# Design review: a minibinder for an Aeromonas tetratricopeptide repeat protein

## The starting design and how it sits

The starting design is an 82-residue helical minibinder that lays its second and third helices against the N-terminal region of the target sequence, taken from an Aeromonas tetratricopeptide repeat protein. All structures and binding effects described here come from computation rather than experiment.

Target sequence: MTGEALRGAWLGLGSSYRTTGQYTEALAAFEQGLACFPNANEFKVFRAMVCYNLGRHKEGMESLLAVLAETTTAPDLIPYRRAMALYTTDLDRRW

Starting design: SLKRLKRLVREAYEEALEEGKKLLKEGYPAEEAGKRFFKSLAERLADKGEEANLSEEELRQYQQEVVKLYKELIKIIMEAMQ

A model of the two together, with the target as the first chain:
């Protein structure tokens, strides 16, 4: 019972903090969720949203792109996984 | 009033808890029941807050009570892990 219950509780806390504009607290809660569940994509996604709220737009976009590249099964995105992954290390990468 | 806001939160919690219990009674794994509980809790908290037509100050207080609920749940779960 402790695994999934804790996962849901951290997600709820972080989301509630974010809804009230307590972005630093929201970030901390989502990071606790990731510490407990390193592969939980919901924490990665909501952490990225909080990054946006904190003005860390590049970091947020890089995080979301990483999740998309890792998890997509969309046939029209799969051919571009490598390209997406390249930009997750630095979205400002130039050619 | 604050008492009303706390009642809304409690009702959302109890309703979500019953949904999770229903899955357990139907033979679903505890993991699935827990997922249903937290999904339902979030949805019901949002619905009750919206349906109550809260003033800006009441909404702020309501959301503070929601934060308190999740903090208490984390505390309970972590204590149960010991």
């Amino acid at each position: 019972m402790t695994g999934e219950a804790l996962r849901g509780a951290w997600l709820g806390l972080g989301s509630s903090y974010r809804t009230t504009g307590q972005y630093t607290e929201a970030l901390a809660a989502f990071e606790q969720g990731l510490a407990c569940f390193p592969n939980a994509n919901e924490f990665k996604v909501f952490r990225a949203m909080v990054c946006y709220n904190l003005g860390r737009h590049k970091e947020g976009m890089e995080s979301l792109l990483a999740v998309l590249a890792e998890t997509t099964t969309a046939p029209d995105l799969i051919p571009y996984r490598r390209a997406m992954a390249l930009y997750t290390t630095d979205l400002d990468r130039r050619w | 009033s604050l008492k009303r806001l706390k009642r809304l939160v409690r009702e959302a919690y109890e309703e979500a808890l019953e949904e999770g219990k229903k899955l357990l009674k139907e033979g679903y794994p505890a993991e699935e029941a827990g997922k249903r509980f937290f999904k339902s809790l979030a949805e019901r908290l949002a619905d009750k807050g919206e349906e109550a037509n809260l003033s800006e100050e009441e909404l702020r207080q309501y959301q503070q009570e929601v934060v308190k609920l999740y903090k208490e749940l984390i505390k309970i779960i972590m204590e149960a892990m010991q």

From binder helix 2, E31 and K35 meet target E4, while F38 covers target A5, G8 and A9. Along helix 3, V67, Y70, K71 and I74 surround target L13, flanked by Q63 against target T20 and I77 against target A5 and L6. Each round modifies the working design, meaning the best one so far.

## Helix 3 and its neighbors

Round 1 makes Y70->L, replacing a ring that rests on target G12 and L13. The change is predicted to be deleterious and is dropped. The variant cannot be placed reliably on the target, so its contacts are unknown. A broad ring may cover the surface over a glycine better than leucine can.

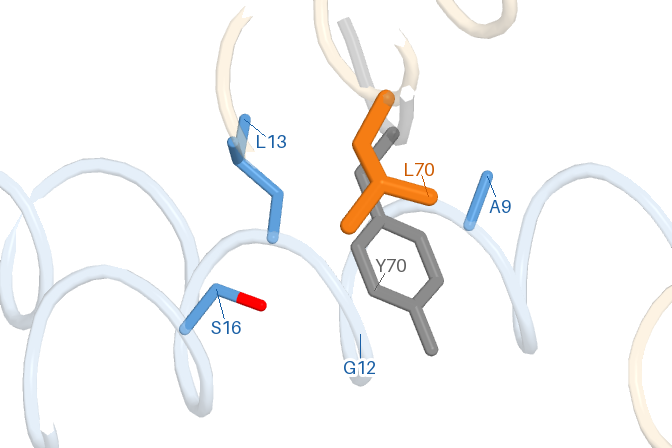
Y70->L near target G12 and L13, with the old side chain gray, the new one orange and target residues blue. Only one of the repeated predictions is pictured each time, with dashes for its possible hydrogen bonds; only those that persist from model to model count as bonds in the text.

In round 2, V67->I enlarges a residue touching target L13, S16 and Y17. This is predicted to be beneficial, and I67 enters the working design. In this model, isoleucine contacts only Y17. Its extra carbon may fit the aromatic ring better, though the contacts alone do not explain the gain.

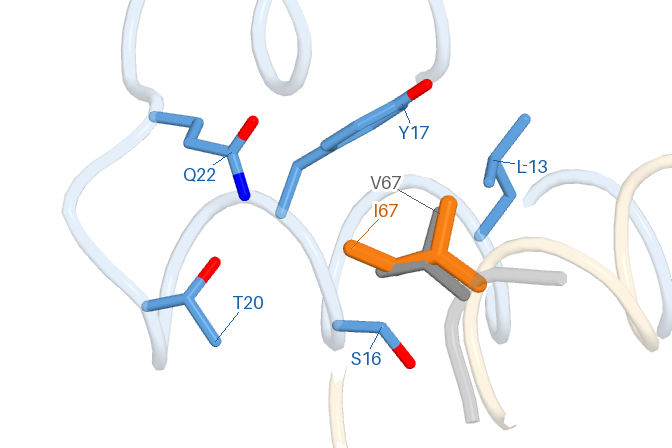
V67->I beside target L13, S16 and Y17.

Round 3 tries M78->E, where methionine lies against target L6. The predicted effect is neutral, so M78 stays. Glutamate also reaches L6, and binder M81 now joins it there. Its methylene groups perhaps supply enough of the nonpolar contact.

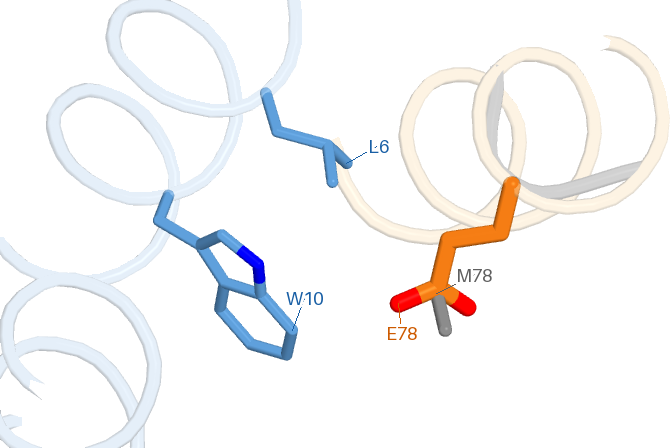
M78->E near target L6 and W10.

Round 4 combines A30->E/I77->A. On helix 2, A30 only grazes target T2, while I77 sits against target A5 and L6. The pair is predicted to be beneficial, and both are carried forward. E30 lies against target M1 and hydrogen-bonds to its backbone, A77 retains A5 and L6, and binder M81 gains target T2. The hydrogen bond or a closer approach allowed by alanine could be responsible, but neither change is tested alone.

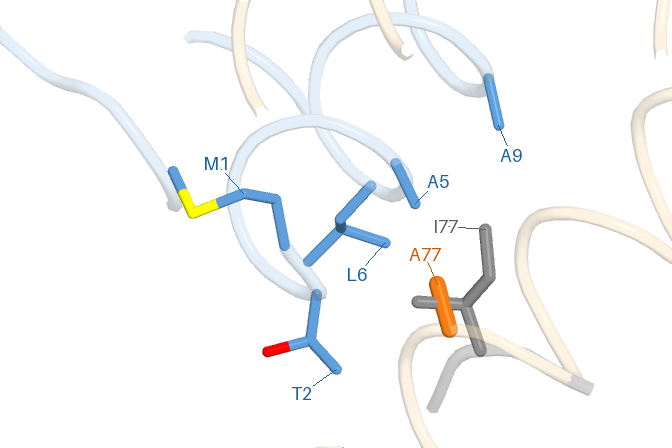
I77->A facing target A5 and L6, with M1, T2 and A9 nearby.

## Helix 2 and the center of the interface

Round 5 shortens a side chain with no stable target contact through E43->D. It is predicted to be neutral and is set aside. Aspartate finds no partner either, which probably accounts for the result.

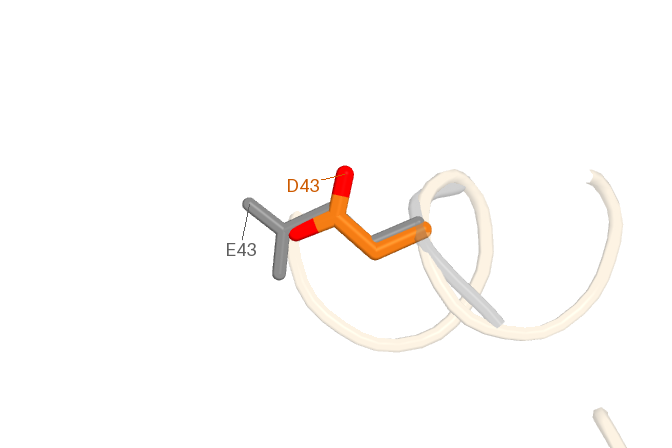
E43->D, with no target residue close enough to show.

Round 6 introduces I74->Y at a residue nestled among target A9, W10 and L13. The prediction is strongly deleterious, and I74 remains. Tyrosine touches target L6 and W10 but misses A9 and L13, while binder I67 trades target L13 for S16. The ring seems too bulky to settle where isoleucine does.

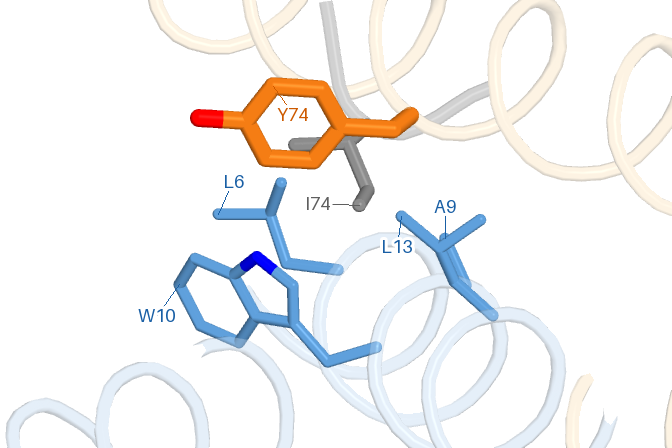
I74->Y among target L6, A9, W10 and L13.

With G34->H, round 7 adds a side chain where glycine just brushes target E4. This is predicted to be neutral, leaving G34 in place. Histidine contacts target E4 and A5, but binder E30 loses its packing against target M1, so gain and loss may cancel.

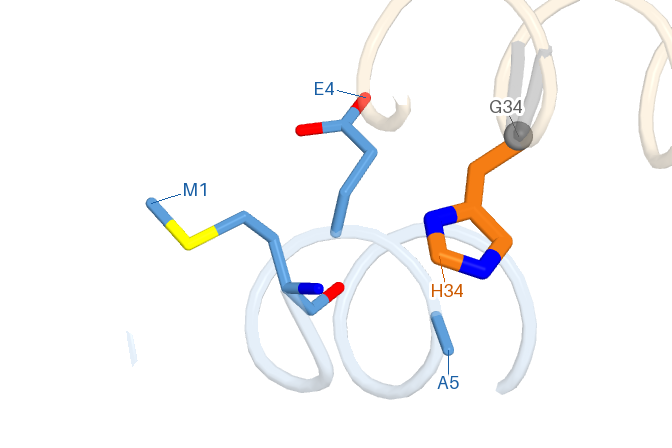
G34->H next to target M1, E4 and A5.

Round 8 applies L73->F/I74->W. L73 has only marginal contact with target A9, whereas I74 engages A9, W10 and L13. Together the changes are predicted to be strongly deleterious, and neither is kept. F73 stays marginal, and W74 holds W10 and L13 and hydrogen-bonds to target Q32, but loses A9. The binder shifts, gaining some contacts while its K35, I67 and A77 part from target E4, L13 and A5, respectively. Crowding at 74 would agree with round 6, although F73 may contribute.

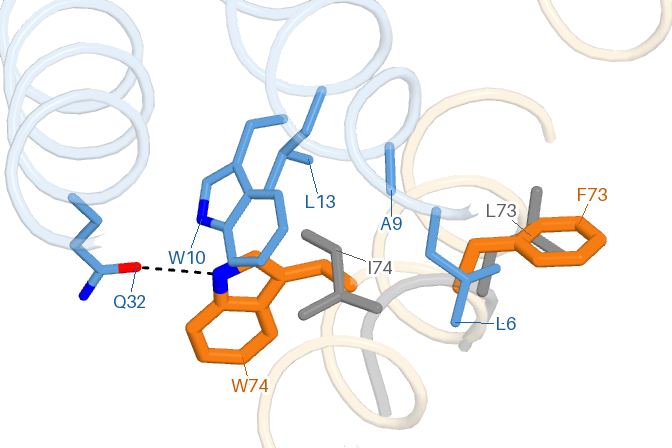
L73->F/I74->W with target A9, W10, L13 and Q32.

Round 9 tests I67->E/K71->I. In the working design, both residues now touch target L13, with I67 also leaning on target Y17 and K71 hydrogen-bonding to it. The combination is predicted to be deleterious and is discarded. E67 contacts Y17 and takes over the hydrogen bonding but leaves L13, while I71 keeps only L13. Placing a charge beside this nonpolar patch may be costly, though that cannot be separated from losing the lysine.

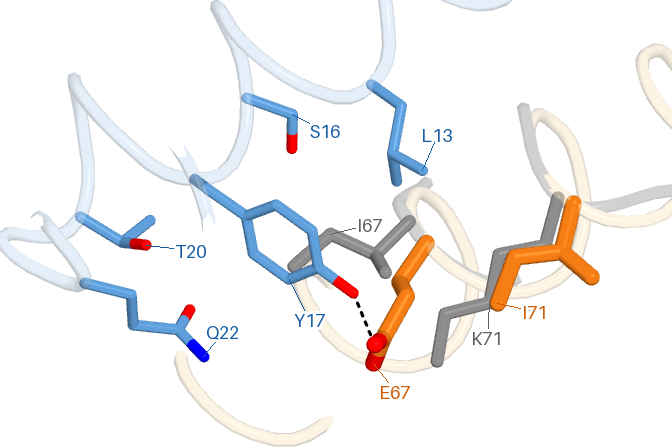
I67->E/K71->I around target L13, S16 and Y17.

In round 10, F38->M replaces the ring lying over target A5, G8 and A9. A beneficial effect is predicted, and the working design takes M38. Methionine covers the same residues. Elsewhere, binder E31, I67 and Y70 gain packing against target E4, S16 and A9, respectively, while binder E30, A77 and M81 lose it against target M1, A5 and T2. A flexible chain on this shallow surface may let both helices seat better.

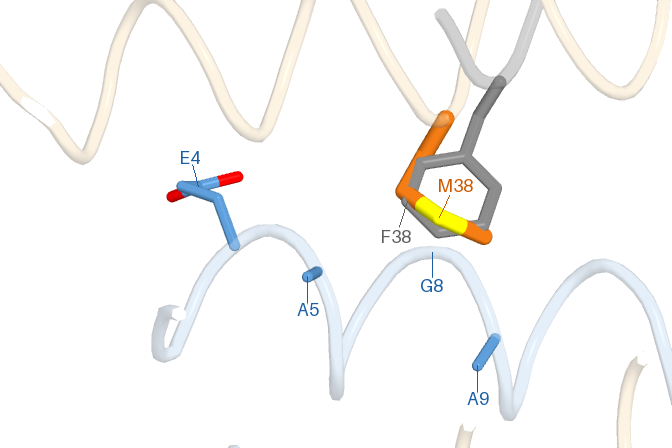
F38->M over target A5, G8 and A9.

## The polar rim and outer surface

Round 11 pairs K25->R/E43->D, on helices 1 and 2, where neither residue consistently touches the target. The pair is predicted to be neutral and is not adopted. Both replacements keep their charge and stay out of the interface, a likely reason for the result, although binder I76 loses a contact with target M1.

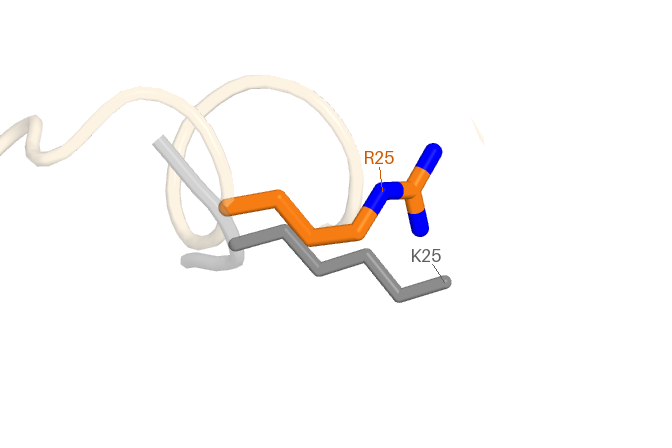
K25->R, with no target residue within drawing range.

Round 12 makes E31->D. The glutamate rests against target E4 and hydrogen-bonds to its backbone, which also brings like charges close. Predicted binding is essentially unchanged, so E31 stays. Aspartate only skims target M1 and E4, and binder I76 and A77 lose M1. Reduced repulsion might offset the lost interactions.

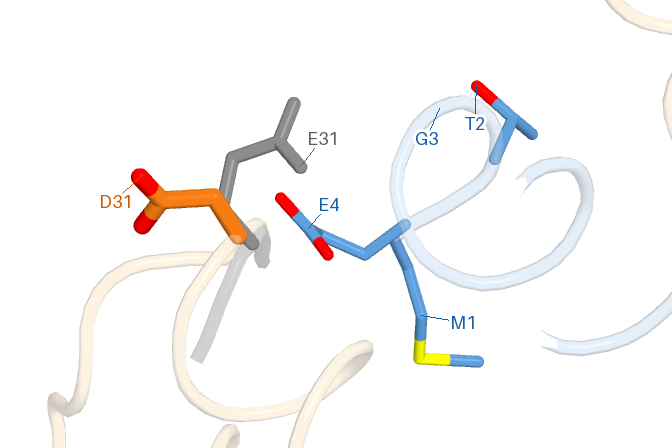
E31->D near target M1, T2, G3 and E4.

Round 13 returns to E43->D alone, with E43 still lacking a steady partner on the target. Again the prediction is neutral, and E43 is retained. D43 likewise appears too remote to matter.

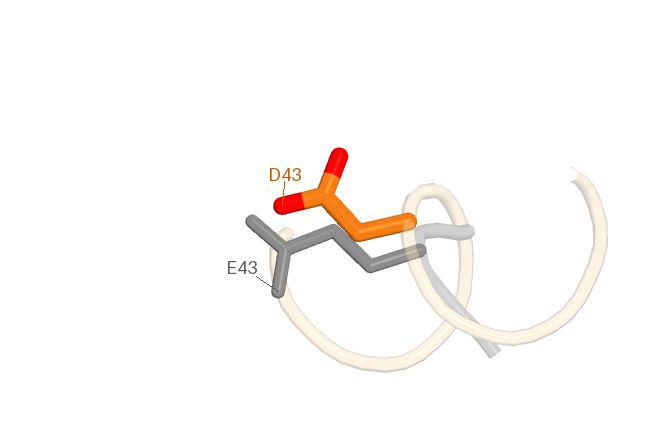
E43->D, shown without target residues because none lies nearby.

In round 14, S55->T alters a loop residue that makes no lasting target contact. The change is predicted to be neutral and is left out. Threonine also stays clear, so its added methyl presumably has no target surface to cover.

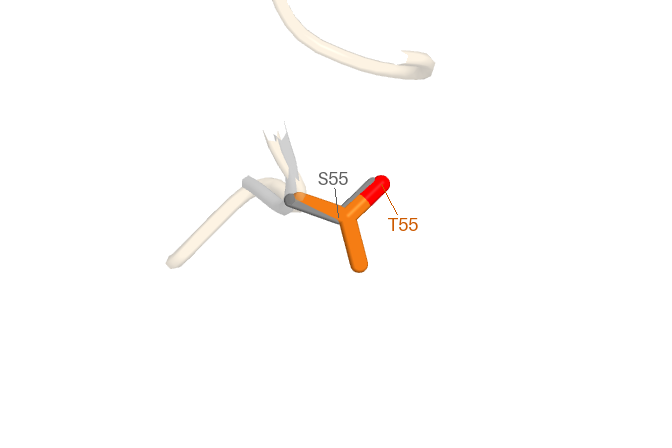
S55->T, with no target residue near enough to appear.

Round 15 tries K35->R where lysine lies along target E4. With a neutral predicted effect, K35 remains. Arginine makes the same contact, suggesting that either long, positive side chain suits this acidic neighbor.

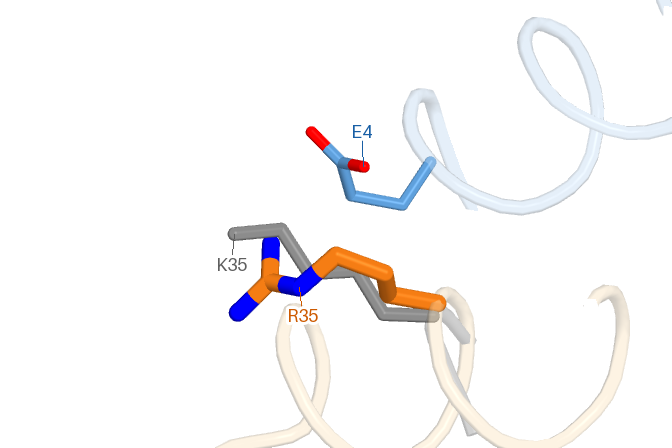
K35->R beside target E4.

## The patch around target L13

Round 16 makes Y70->R at a ring now spanning target A9, G12 and L13. This is predicted to be strongly deleterious, and Y70 is kept. Arginine retains G12 and L13 and hydrogen-bonds to the G12 backbone and target S16, but gives up A9. Binder I67 also loses target L13, and I74 loses target L6. The hydrogen bonds apparently cannot make up for the flat aromatic surface, which leucine also lacks.

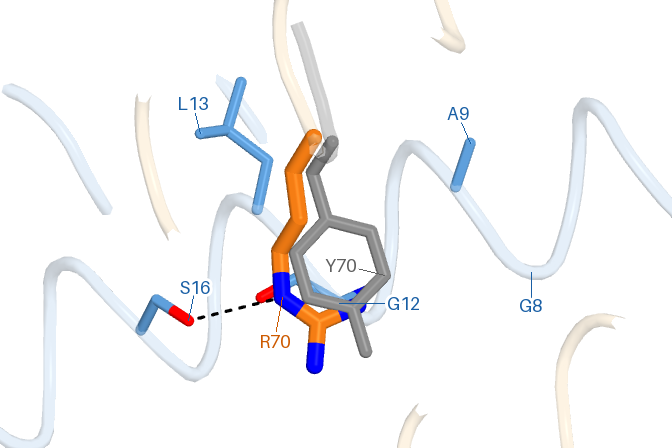
Y70->R against target A9, G12, L13 and S16.

Round 17 introduces I74->K, where isoleucine now contacts target L6, A9, W10 and L13. The change is predicted to be deleterious and is not retained. Lysine holds only W10, and binder I76 and A77 leave target M1, while A77 gains target A5 and M81 gains target T2. Like the aromatic replacements, lysine loses A9, suggesting that this site favors a compact, nonpolar shape.

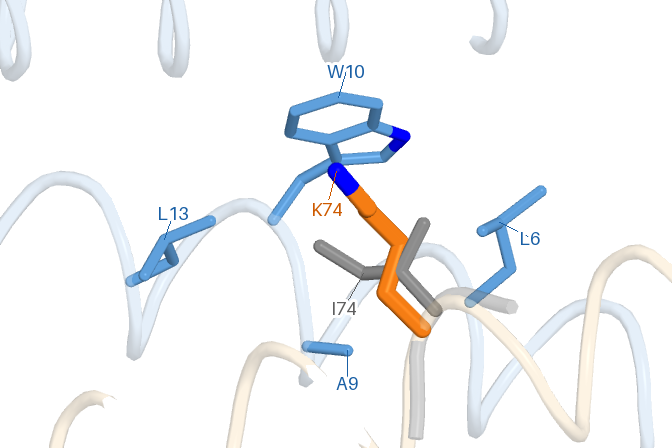
I74->K amid target L6, A9, W10 and L13.

## The interface as a whole

The best design carries A30->E/F38->M/V67->I/I77->A. Together these changes are predicted to be strongly beneficial relative to the start, and the interface is modelled with confidence.

Final design: SLKRLKRLVREAYEEALEEGKKLLKEGYPEEEAGKRFMKSLAERLADKGEEANLSEEELRQYQQEVIKLYKELIKIAMEAMQ

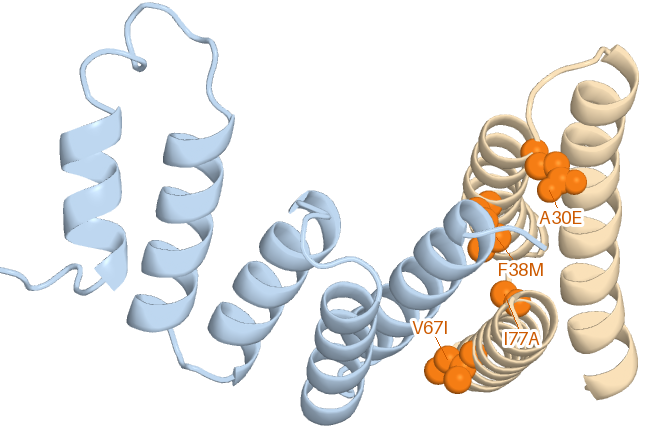
The final complex, with the target pale blue, the binder pale orange and side chains that differ from the start as orange spheres.

The predictions favor a closely fitted, largely nonpolar face over target A9, G12 and L13. On the binder, that means a compact, branched isoleucine at 74, an aromatic tyrosine at 70, isoleucine at 67 toward target Y17, and a flexible methionine at 38 over target A5, G8 and A9. K71 adds a hydrogen bond to Y17. E30 and A77 are favored as a pair, with their separate contributions unresolved.

The changes tried at binder positions 25, 31, 34, 35, 43, 55 and 78 make little predicted difference. The predictions argue against large rings or lysine at 74, giving up the ring at 70, and combining glutamate at 67 with isoleucine at 71. Around target L13, they favor preserving snug packing over trading it for new hydrogen bonds.